# Mutating a nanobody against human Stonin-2

The target is a portion of human Stonin-2 (STON2), an adaptor protein in endocytosis. The modeled site spans helices, strands and loops, mixing nonpolar side chains with lysines, histidines and an arginine.

Target sequence: EEEITVDVRDEFSGIVSKGDNQILQHHVLTRIHILSFLSGLAECRLGLNDILVKGNEIVLRQDIMPTTTTKWIKLHECRFHGCVDEDVFHNSRVILFNPLDACRFELMRFRTVFAEKTLPFTLRTATSVNGAEVEVQSWLRMSTGFSANRDPLTQVPCENVMIRYPVPSEWVKNFRRESVLGEKSLKAKVNRGASFGSTSVSGSEPVMRVTLGTAKYEHAFNSIVWRINRLPDKNSASGHPHCFFCHLELGSDREVPSRFANHVNVEFSMPTTSASKASVRSISVEDKTDVRKWVNYSAHYSYQVALGSIW

Starting nanobody: EVQLLESGGGEVQPGGSLRLSCAASGFTFSDHYISWYRQAPGKQREWVSVISEGGDTSYAESVKGRFTISRDNAKNTLYLQMSSLRAEDTAVYYCARDSRGPEWDYFDYWGQGTLVTVKP

Predicted complex (target, then binder):
């Protein structure tokens, strides 16, 4: 049958403070993709929760899409595929287009802002340097409203969480190499009590330790990478932080910087939600009343946690 | 320091016209949505009009067809051309810069206002 699918993807980027992860600067890039299977003349209209139409929206009841938010957003720096009538957009804020049939394409993109005050979790990180030894510790806590104390079946998760701790290339050359399937390991102070997750070391050797997920050096990122498949986890219900620990040791003749790294990179995805609360309020297809209409939302987050005083 | 300075207010007869200006400084004017609001004596502040960074506009129903918002990004100035003025348009008019938040009534900087009086 005839159908149209609208994919709304937000890409959050920014810099947050080291302690409480207050957002210091950010922006959101929203991309909207279309995939349609429509016969004949396929003139489509897309209505967003654009603040310029608030209170003045005229939409047929049959074209209204399920409400996902009560918020209205500001669209900045809009860019459109050539199939969009830009004059109509500027006069009415309606995205009028004739889609490419059976071909997924980017209809438009725009910049906007993050709709909330806080991110789904905070990452507190402490570093210490003592001679040729460096220790890094992180504490990850779910923000209010995202803990496992809520029903996990109704929460939108953070998926494929990746926390990257940059390691200078000179330090990698001096690490003791231990390989499992070609992976590299870091030389660390021995902790004989435990090793959590996939730290890729033997029981008596220095290791990275985590209480959730895995941690290992990943050459593709020149970083130690802490990976967590899904947050919140069942243990997040306790309110206890999820922890990362790493101990590195260099030879005595190497210069050790006063700070191991000046930032930590955080990356994850959230399905079925948007970072900006960008929302499709209406979809119409001219001269058709029996079209299946789908809207999918997703968000990807990629930001830095500053480890020092950054503007 | 962000500053917004309204001017152009005054007394006018019903059916008359006025042009308000808002001079902006201390920020990149061309990157922001800018709005006009007004507040009549004893009443709550109400939204009048907004213009996007790209020049797209929206108006409150009470002023559609009579008021025109515009901006000159080279001069960092916002304008409101008012025509067919009525007694109910008597108010202090303010310009306001958006806060880059998700809603248009979330504005973080306001001018001092300029008084428009439409004589009965």
């Amino acid at each position: 049958e005839e159908e149209i699918t609208v994919d709304v993807r937000d890409e959050f980027s920014g810099i947050v403070s080291k302690g409480d992860n207050q957002i210091l600067q950010h922006h959101v890039l929203t991309r909207i993709h279309i995939l349609s299977f429509l016969s004949g003349l396929a003139e489509c209209r897309l209505g967003l929760n654009d603040i310029l139409v608030k209170g003045n929206e005229i939409v047929l009841r049959q074209d209204i899409m399920p409400t996902t938010t009560t918020k209205w957003i500001k669209l900045h720096e809009c860019r459109f595929h050539g199939c969009v009538d830009e004059d109509v957009f500027h006069n009415s804020r309606v995205i009028l287009f004739n889609p490419l049939d059976a071909c997924r394409f980017e209809l438009m993109r725009f910049r906007t802002v993050f709709a909330e005050k806080t991110l789904p979790f905070t990452l507190r990180t402490a570093t210490s340097v003592n001679g040729a030894e460096v220790e890094v510790q992180s504490w990850l806590r779910m923000s209010t409203g995202f803990s496992a104390n809520r029903d996990p079946l109704t929460q939108v998760p953070c998926e494929n969480v990746m926390i990257r701790y940059p390691v200078p290339s000179e330090w990698v050359k001096n690490f003791r190499r231990e390989s499992v399937l070609g992976e590299k390991s870091l030389k660390a102070k021995v902790n004989r009590g435990a090793s959590f997750g996939s730290t890729s070391v033997s029981g008596s050797e220095p290791v990275m330790r985590v209480t959730l997920g895995t941690a290992k050096y990943e050459h593709a990122f020149n970083s130690i990478v802490w990976r967590i498949n899904r947050l919140p986890d069942k243990n997040s219900a306790s309110g206890h932080p999820h922890c990362f620990f790493c101990h590195l040791e260099l030879g005595s003749d190497r210069e050790v910087p006063s700070r191991f790294a000046n930032h930590v990179n955080v990356e994850f995805s959230m399905p079925t939600t948007s970072a900006s609360k960008a929302s499709v309020r209406s979809i119409s297809v001219e001269d058709k009343t029996d079209v299946r209409k789908w809207v999918n939302y997703s968000a990807h987050y990629s930001y830095q946690v500053a480890l020092g005083s950054i503007w | 320091e962000v500053q917004l300075l309204e001017s152009g207010g005054g007394e006018v007869q019903p059916g008359g016209s006025l042009r308000l200006s808002c001079a902006a400084s201390g920020f990149t004017f061309s990157d922001h949505y800018i709005s006009w609001y007004r507040q009549a004596p004893g009443k709550q502040r109400e939204w009048v009009s907004v213009i996007s960074e790209g020049g797209d506009t929206s108006y409150a129903e009470s002023v559609k067809g009579r008021f025109t918002i515009s901006r000159d990004n080279a001069k960092n100035t916002l304008y409101l051309q008012m025509s067919s003025l009525r007694a109910e348009d008597t108010a202090v008019y303010y310009c306001a810069r958006d806060s880059r938040g998700p809603e248009w009534d979330y504005f973080d900087y306001w001018g001092q206002g300029t008084l428009v009086t439409v004589k009965p």

All structures and binding effects here are computed, and none has been tested experimentally. Residues are numbered sequentially along each chain, rather than by an antibody scheme. Every mutation is in the nanobody, and each variant is compared with the parent sequence, the best design up to that point.

## V50S+D56Q

Q: What happens when CDR2 residues Val50 and Asp56 become serine and glutamine?

A: The predicted effect is strongly negative. Val50 had rested against target Leu52, while Asp56 hydrogen-bonded to target His90 and formed a salt bridge with target Arg93. The variant has no reliable binding geometry, and the two mutations' contributions cannot be separated.

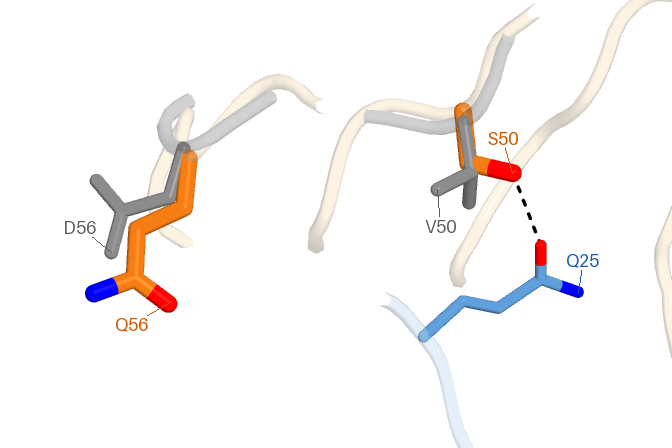
V50S+D56Q with target Gln25; old side chains are gray, new ones orange and target residues blue. Here and below, any dashes link polar atoms that lie close in one sampled model; a bond that most other predictions lack is treated as absent in the text.

## Y33W+D56Y

Q: How does the nanobody fare with tryptophan at CDR1 position 33 and tyrosine at 56?

A: This pair has a large negative predicted effect. Tyr33 had nestled among target Ile51, Leu52, Lys74 and His76, hydrogen-bonding to the backbone of Leu75. Both replacements add bulk and may crowd the interface, but the modeled complex is too uncertain to tell.

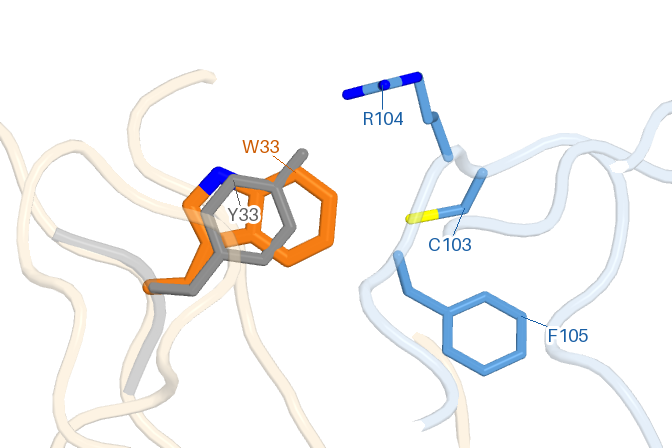
Y33W, with the old binder overlaid on the new pose, beside target Cys103, Arg104 and Phe105.

## V50I+S58N

Q: What follows from changing Val50 to isoleucine and Ser58 to asparagine in CDR2?

A: The predicted effect is positive, and this variant becomes the parent sequence. Ser58 had hydrogen-bonded to the backbone of target Leu52. Asn58 still touches that leucine and hydrogen-bonds to target Asn56 and the backbones of Ile51 and Lys54. Position 50 switches its contact from target Leu52 to Ile51, while nanobody Glu53 loses its packing against target His76. Asparagine's amide, both donor and acceptor, plausibly suits this exposed backbone, though either mutation could supply the gain.

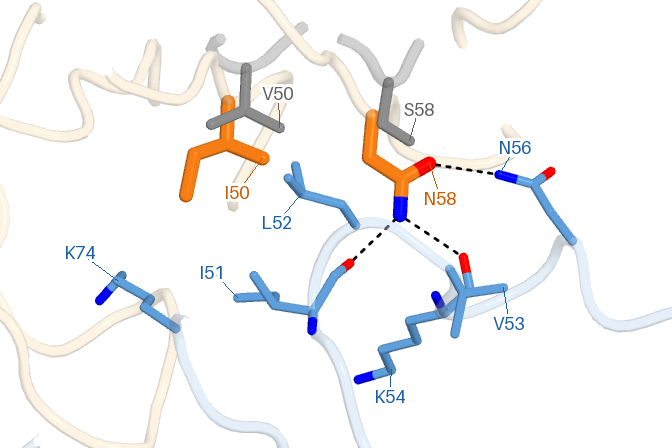
V50I+S58N with target Ile51, Leu52, Lys54 and Asn56.

## E53Y

Q: What does tyrosine do in place of CDR2 residue Glu53?

A: Its predicted effect is sharply negative. Glu53 had hydrogen-bonded to target His76, and the variant cannot be placed on the target with confidence. A bulky ring may be unable to reproduce the flexible carboxylate's interaction.

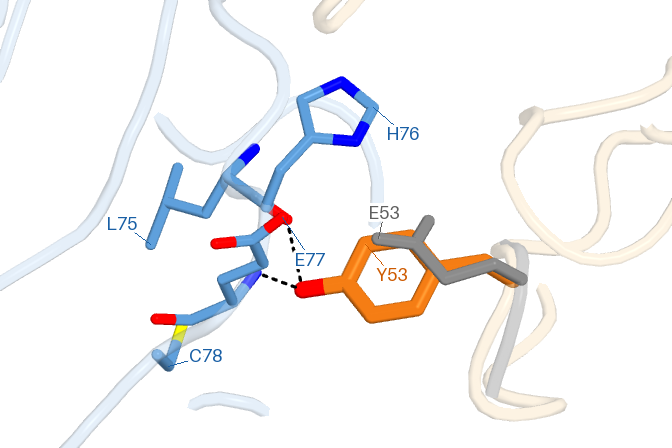
E53Y with target Leu75, His76, Glu77 and Cys78.

## S52E+N58S

Q: What if Ser52 in CDR2 becomes glutamate while Asn58 returns to serine?

A: The prediction is strongly negative, with no dependable pose. Ser52 had only grazed target Leu52, and a larger, charged residue may fit poorly there. Shortening Asn58 probably also sacrifices hydrogen bonds, so either change could be responsible.

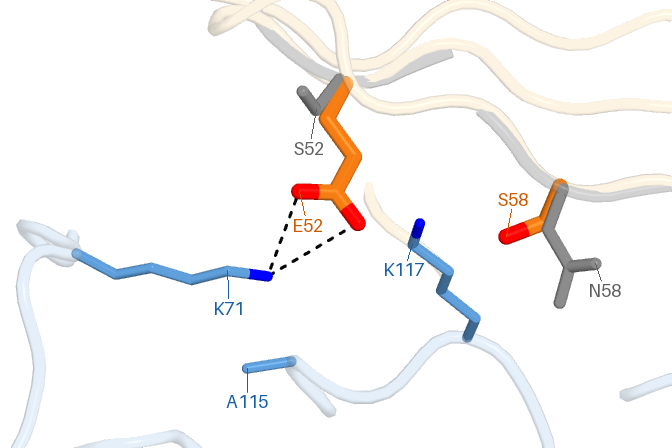
S52E+N58S, with the old binder overlaid on the new pose, beside target Lys71, Ala115 and Lys117.

## I50F

Q: How does phenylalanine compare with isoleucine at position 50?

A: The swap has a large negative predicted effect. Ile50 had leaned on target Ile51, whereas the variant yields no trustworthy complex. Both residues are hydrophobic, which suggests a problem of size or shape.

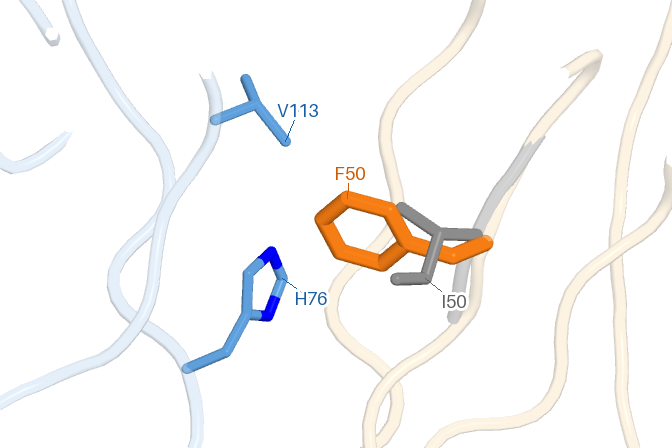
I50F, with the old binder overlaid on the new pose, beside target His76 and Val113.

## R100D

Q: What comes of reversing the charge at CDR3 position 100, from arginine to aspartate?

A: The predicted effect is positive, so R100D joins the parent sequence. Arg100 had lain against target His76 and hydrogen-bonded to it; Asp100 merely brushes target Val113. The pose shifts, and nanobody Glu53 regains its packing against target His76. Since aspartate itself touches so little, the benefit may come from removing a long, positive side chain near target Lys74.

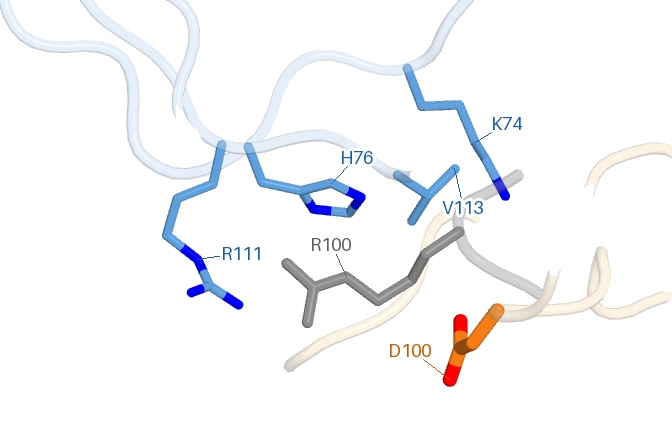
R100D with target Lys74, His76, Arg111 and Val113.

## D100Y

Q: What happens if that aspartate becomes tyrosine?

A: The predicted effect is roughly neutral, and Asp100 stays. Tyr100 reaches target Ile51, Lys71 and Trp72 and hydrogen-bonds to Lys54. Nanobody Glu103 and Trp104 also gain contacts, but Glu53 loses its hold on target His76, so gains and losses may cancel. An uncharged residue doing about as well as aspartate supports the idea that losing arginine is what helps.

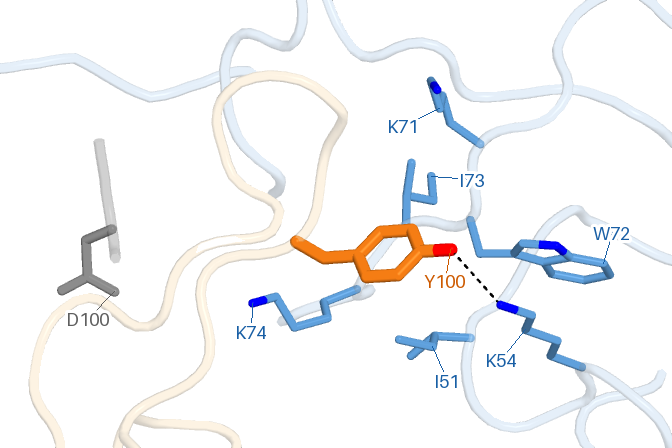
D100Y, with the old binder overlaid on the new pose, beside target Ile51, Lys54, Lys71 and Trp72.

## Y33W

Q: What does replacing Tyr33 with tryptophan do on its own?

A: Alone, it has a strongly negative predicted effect. Trp33 keeps target Ile51, Leu52, Lys74 and His76 as neighbors, but hydrogen-bonds to His76 instead of the Leu75 backbone. The nanobody shifts, separating its Ile50 from target Ile51 and its Glu53 from target His76. Although nanobody Trp104 now meets target Ile51, the larger ring at 33 seems to fit at CDR2's expense.

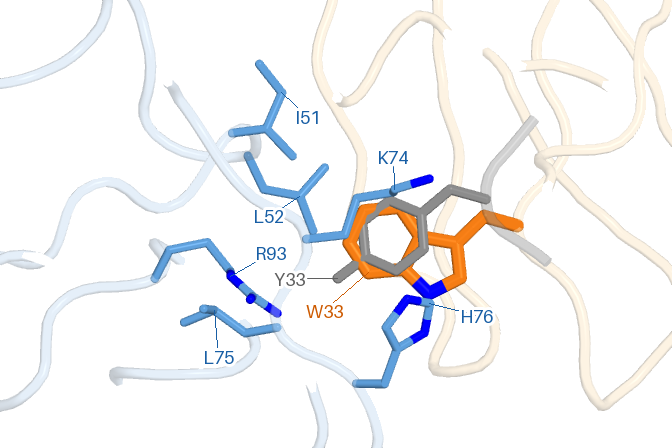
Y33W with target Ile51, Leu52, Lys74, Leu75 and His76.

## D56L

Q: How does the interface respond to leucine in place of Asp56?

A: The prediction is essentially unchanged, and the parent sequence keeps Asp56. Leucine gives up the hydrogen bond to target His90 and the salt bridge with Arg93, lying against that arginine instead. In the shifted pose, nanobody Glu53 leaves target His76, but nanobody Tyr33 hydrogen-bonds to target Arg93 and framework Trp47 meets target Ile51 and Lys54. These new contacts may compensate, making the charge at 56 dispensable.

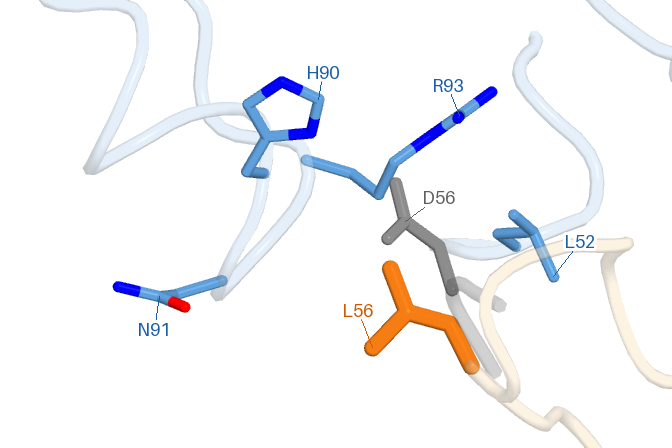
D56L with target Leu52, His90, Asn91 and Arg93.

## G101E

Q: What is the result of turning CDR3 residue Gly101 into glutamate?

A: The predicted effect is negative. Gly101 had skimmed target Val113 and Phe114, and Glu101 makes only glancing contact with target Leu24 and His26. Other CDR3 residues gain interactions, but nanobody Tyr33 and Ile50 both lose target Ile51. The added charge finds no clear partner, and the lost nonpolar packing may outweigh the gains.

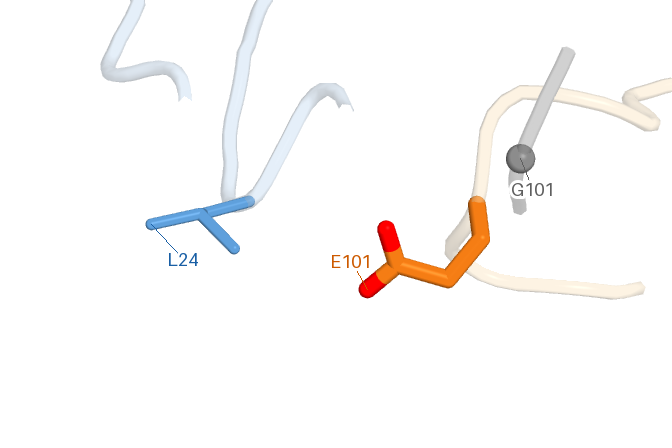
G101E with target Leu24.

## G101Y

Q: What is the result of turning Gly101 into tyrosine?

A: Here the predicted effect is positive, and G101Y is carried forward. Tyr101 settles against target His26 and Val113, while nanobody Asp100 gains packing and a hydrogen bond with target His76. The ring probably covers surface that glycine cannot reach and glutamate matches poorly.

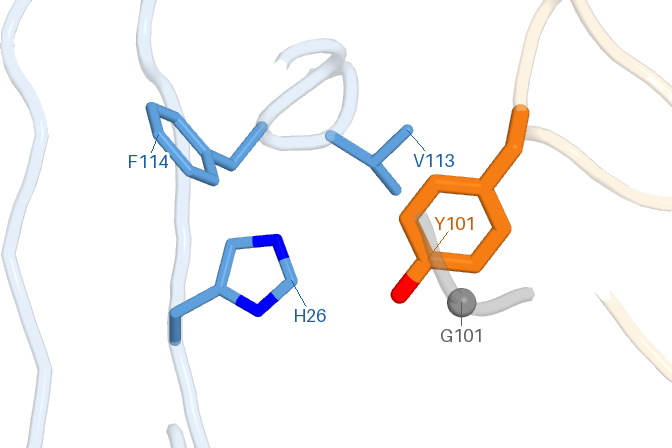
G101Y, with the old binder overlaid on the new pose, beside target His26, Val113 and Phe114.

## D98K

Q: What comes of reversing the charge at CDR3 position 98, from aspartate to lysine?

A: A large negative effect is predicted. Asp98 had sat against target Lys74, and the variant finds no convincing pose. Repulsion between the two lysines is a reasonable explanation.

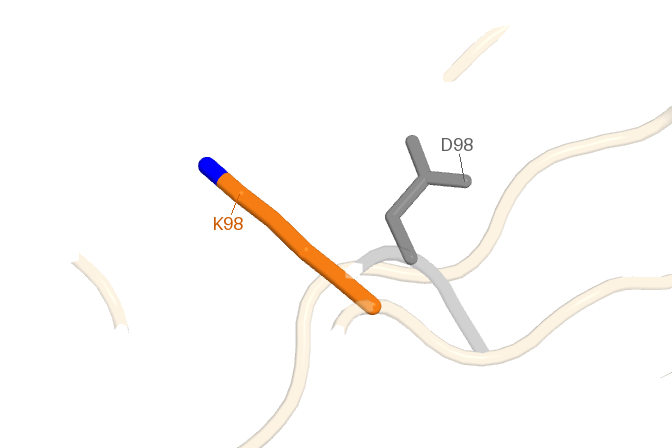
D98K, with the old binder overlaid on the new pose and no target residue close enough to draw.

## P102L

Q: How does leucine fare in place of Pro102 in CDR3?

A: The predicted effect is strongly negative. Pro102 had touched target Lys71 and Ala115; Leu102 touches target Ile73, Val113 and Ala115. Nanobody Trp104 gains contacts, while Asp100 loses target His76 and Val113. The contacts alone do not explain so large a drop, but proline's rigidity may help shape the loop.

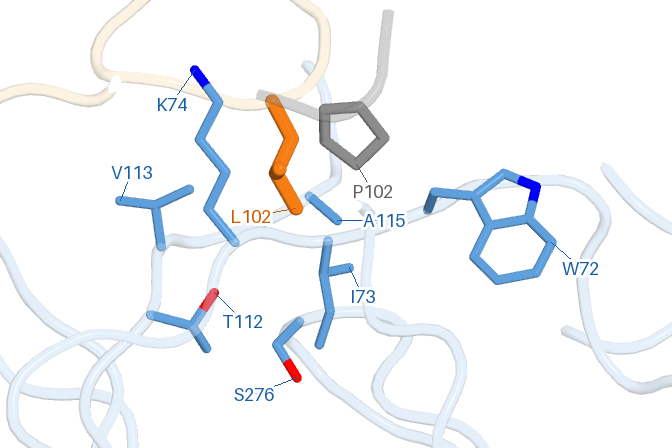
P102L with target Ile73, Val113 and Ala115.

## V50I+S58N+R100D+G101Y

The best design overall carries these four mutations. Their combined predicted effect relative to the start is strongly positive, and the interface is modeled with moderate confidence.

Final nanobody: EVQLLESGGGEVQPGGSLRLSCAASGFTFSDHYISWYRQAPGKQREWVSIISEGGDTNYAESVKGRFTISRDNAKNTLYLQMSSLRAEDTAVYYCARDSDYPEWDYFDYWGQGTLVTVKP

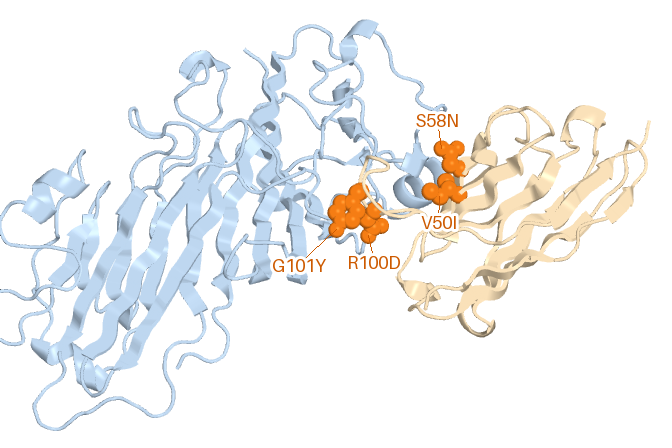
The final complex, with the target pale blue, the nanobody pale orange and side chains that differ from the start as orange spheres.

## What Stonin-2 wants from a binder

The predictions favor nanobody Tyr33 at the center, surrounded by target Ile51, Leu52, Lys74 and His76 and hydrogen-bonded to the Leu75 backbone. In CDR2, they favor Glu53 bonding to target His76, and Asn58 bonding to the target's backbone and Asn56. Ile50 accompanies Asn58, with its separate contribution unknown. Position 56, beside target Arg93, accepts aspartate or leucine.

In CDR3, the predictions favor Asp98 beside target Lys74, aspartate or tyrosine at 100, an aromatic Tyr101 against target His26 and Val113, and Pro102 against target Lys71 and Ala115.

They argue against positive charge at nanobody positions 98 and 100, larger aromatic side chains at 33, 50 and 53, glutamate at 101 and leucine at 102. New contacts appear most useful when the existing ones survive.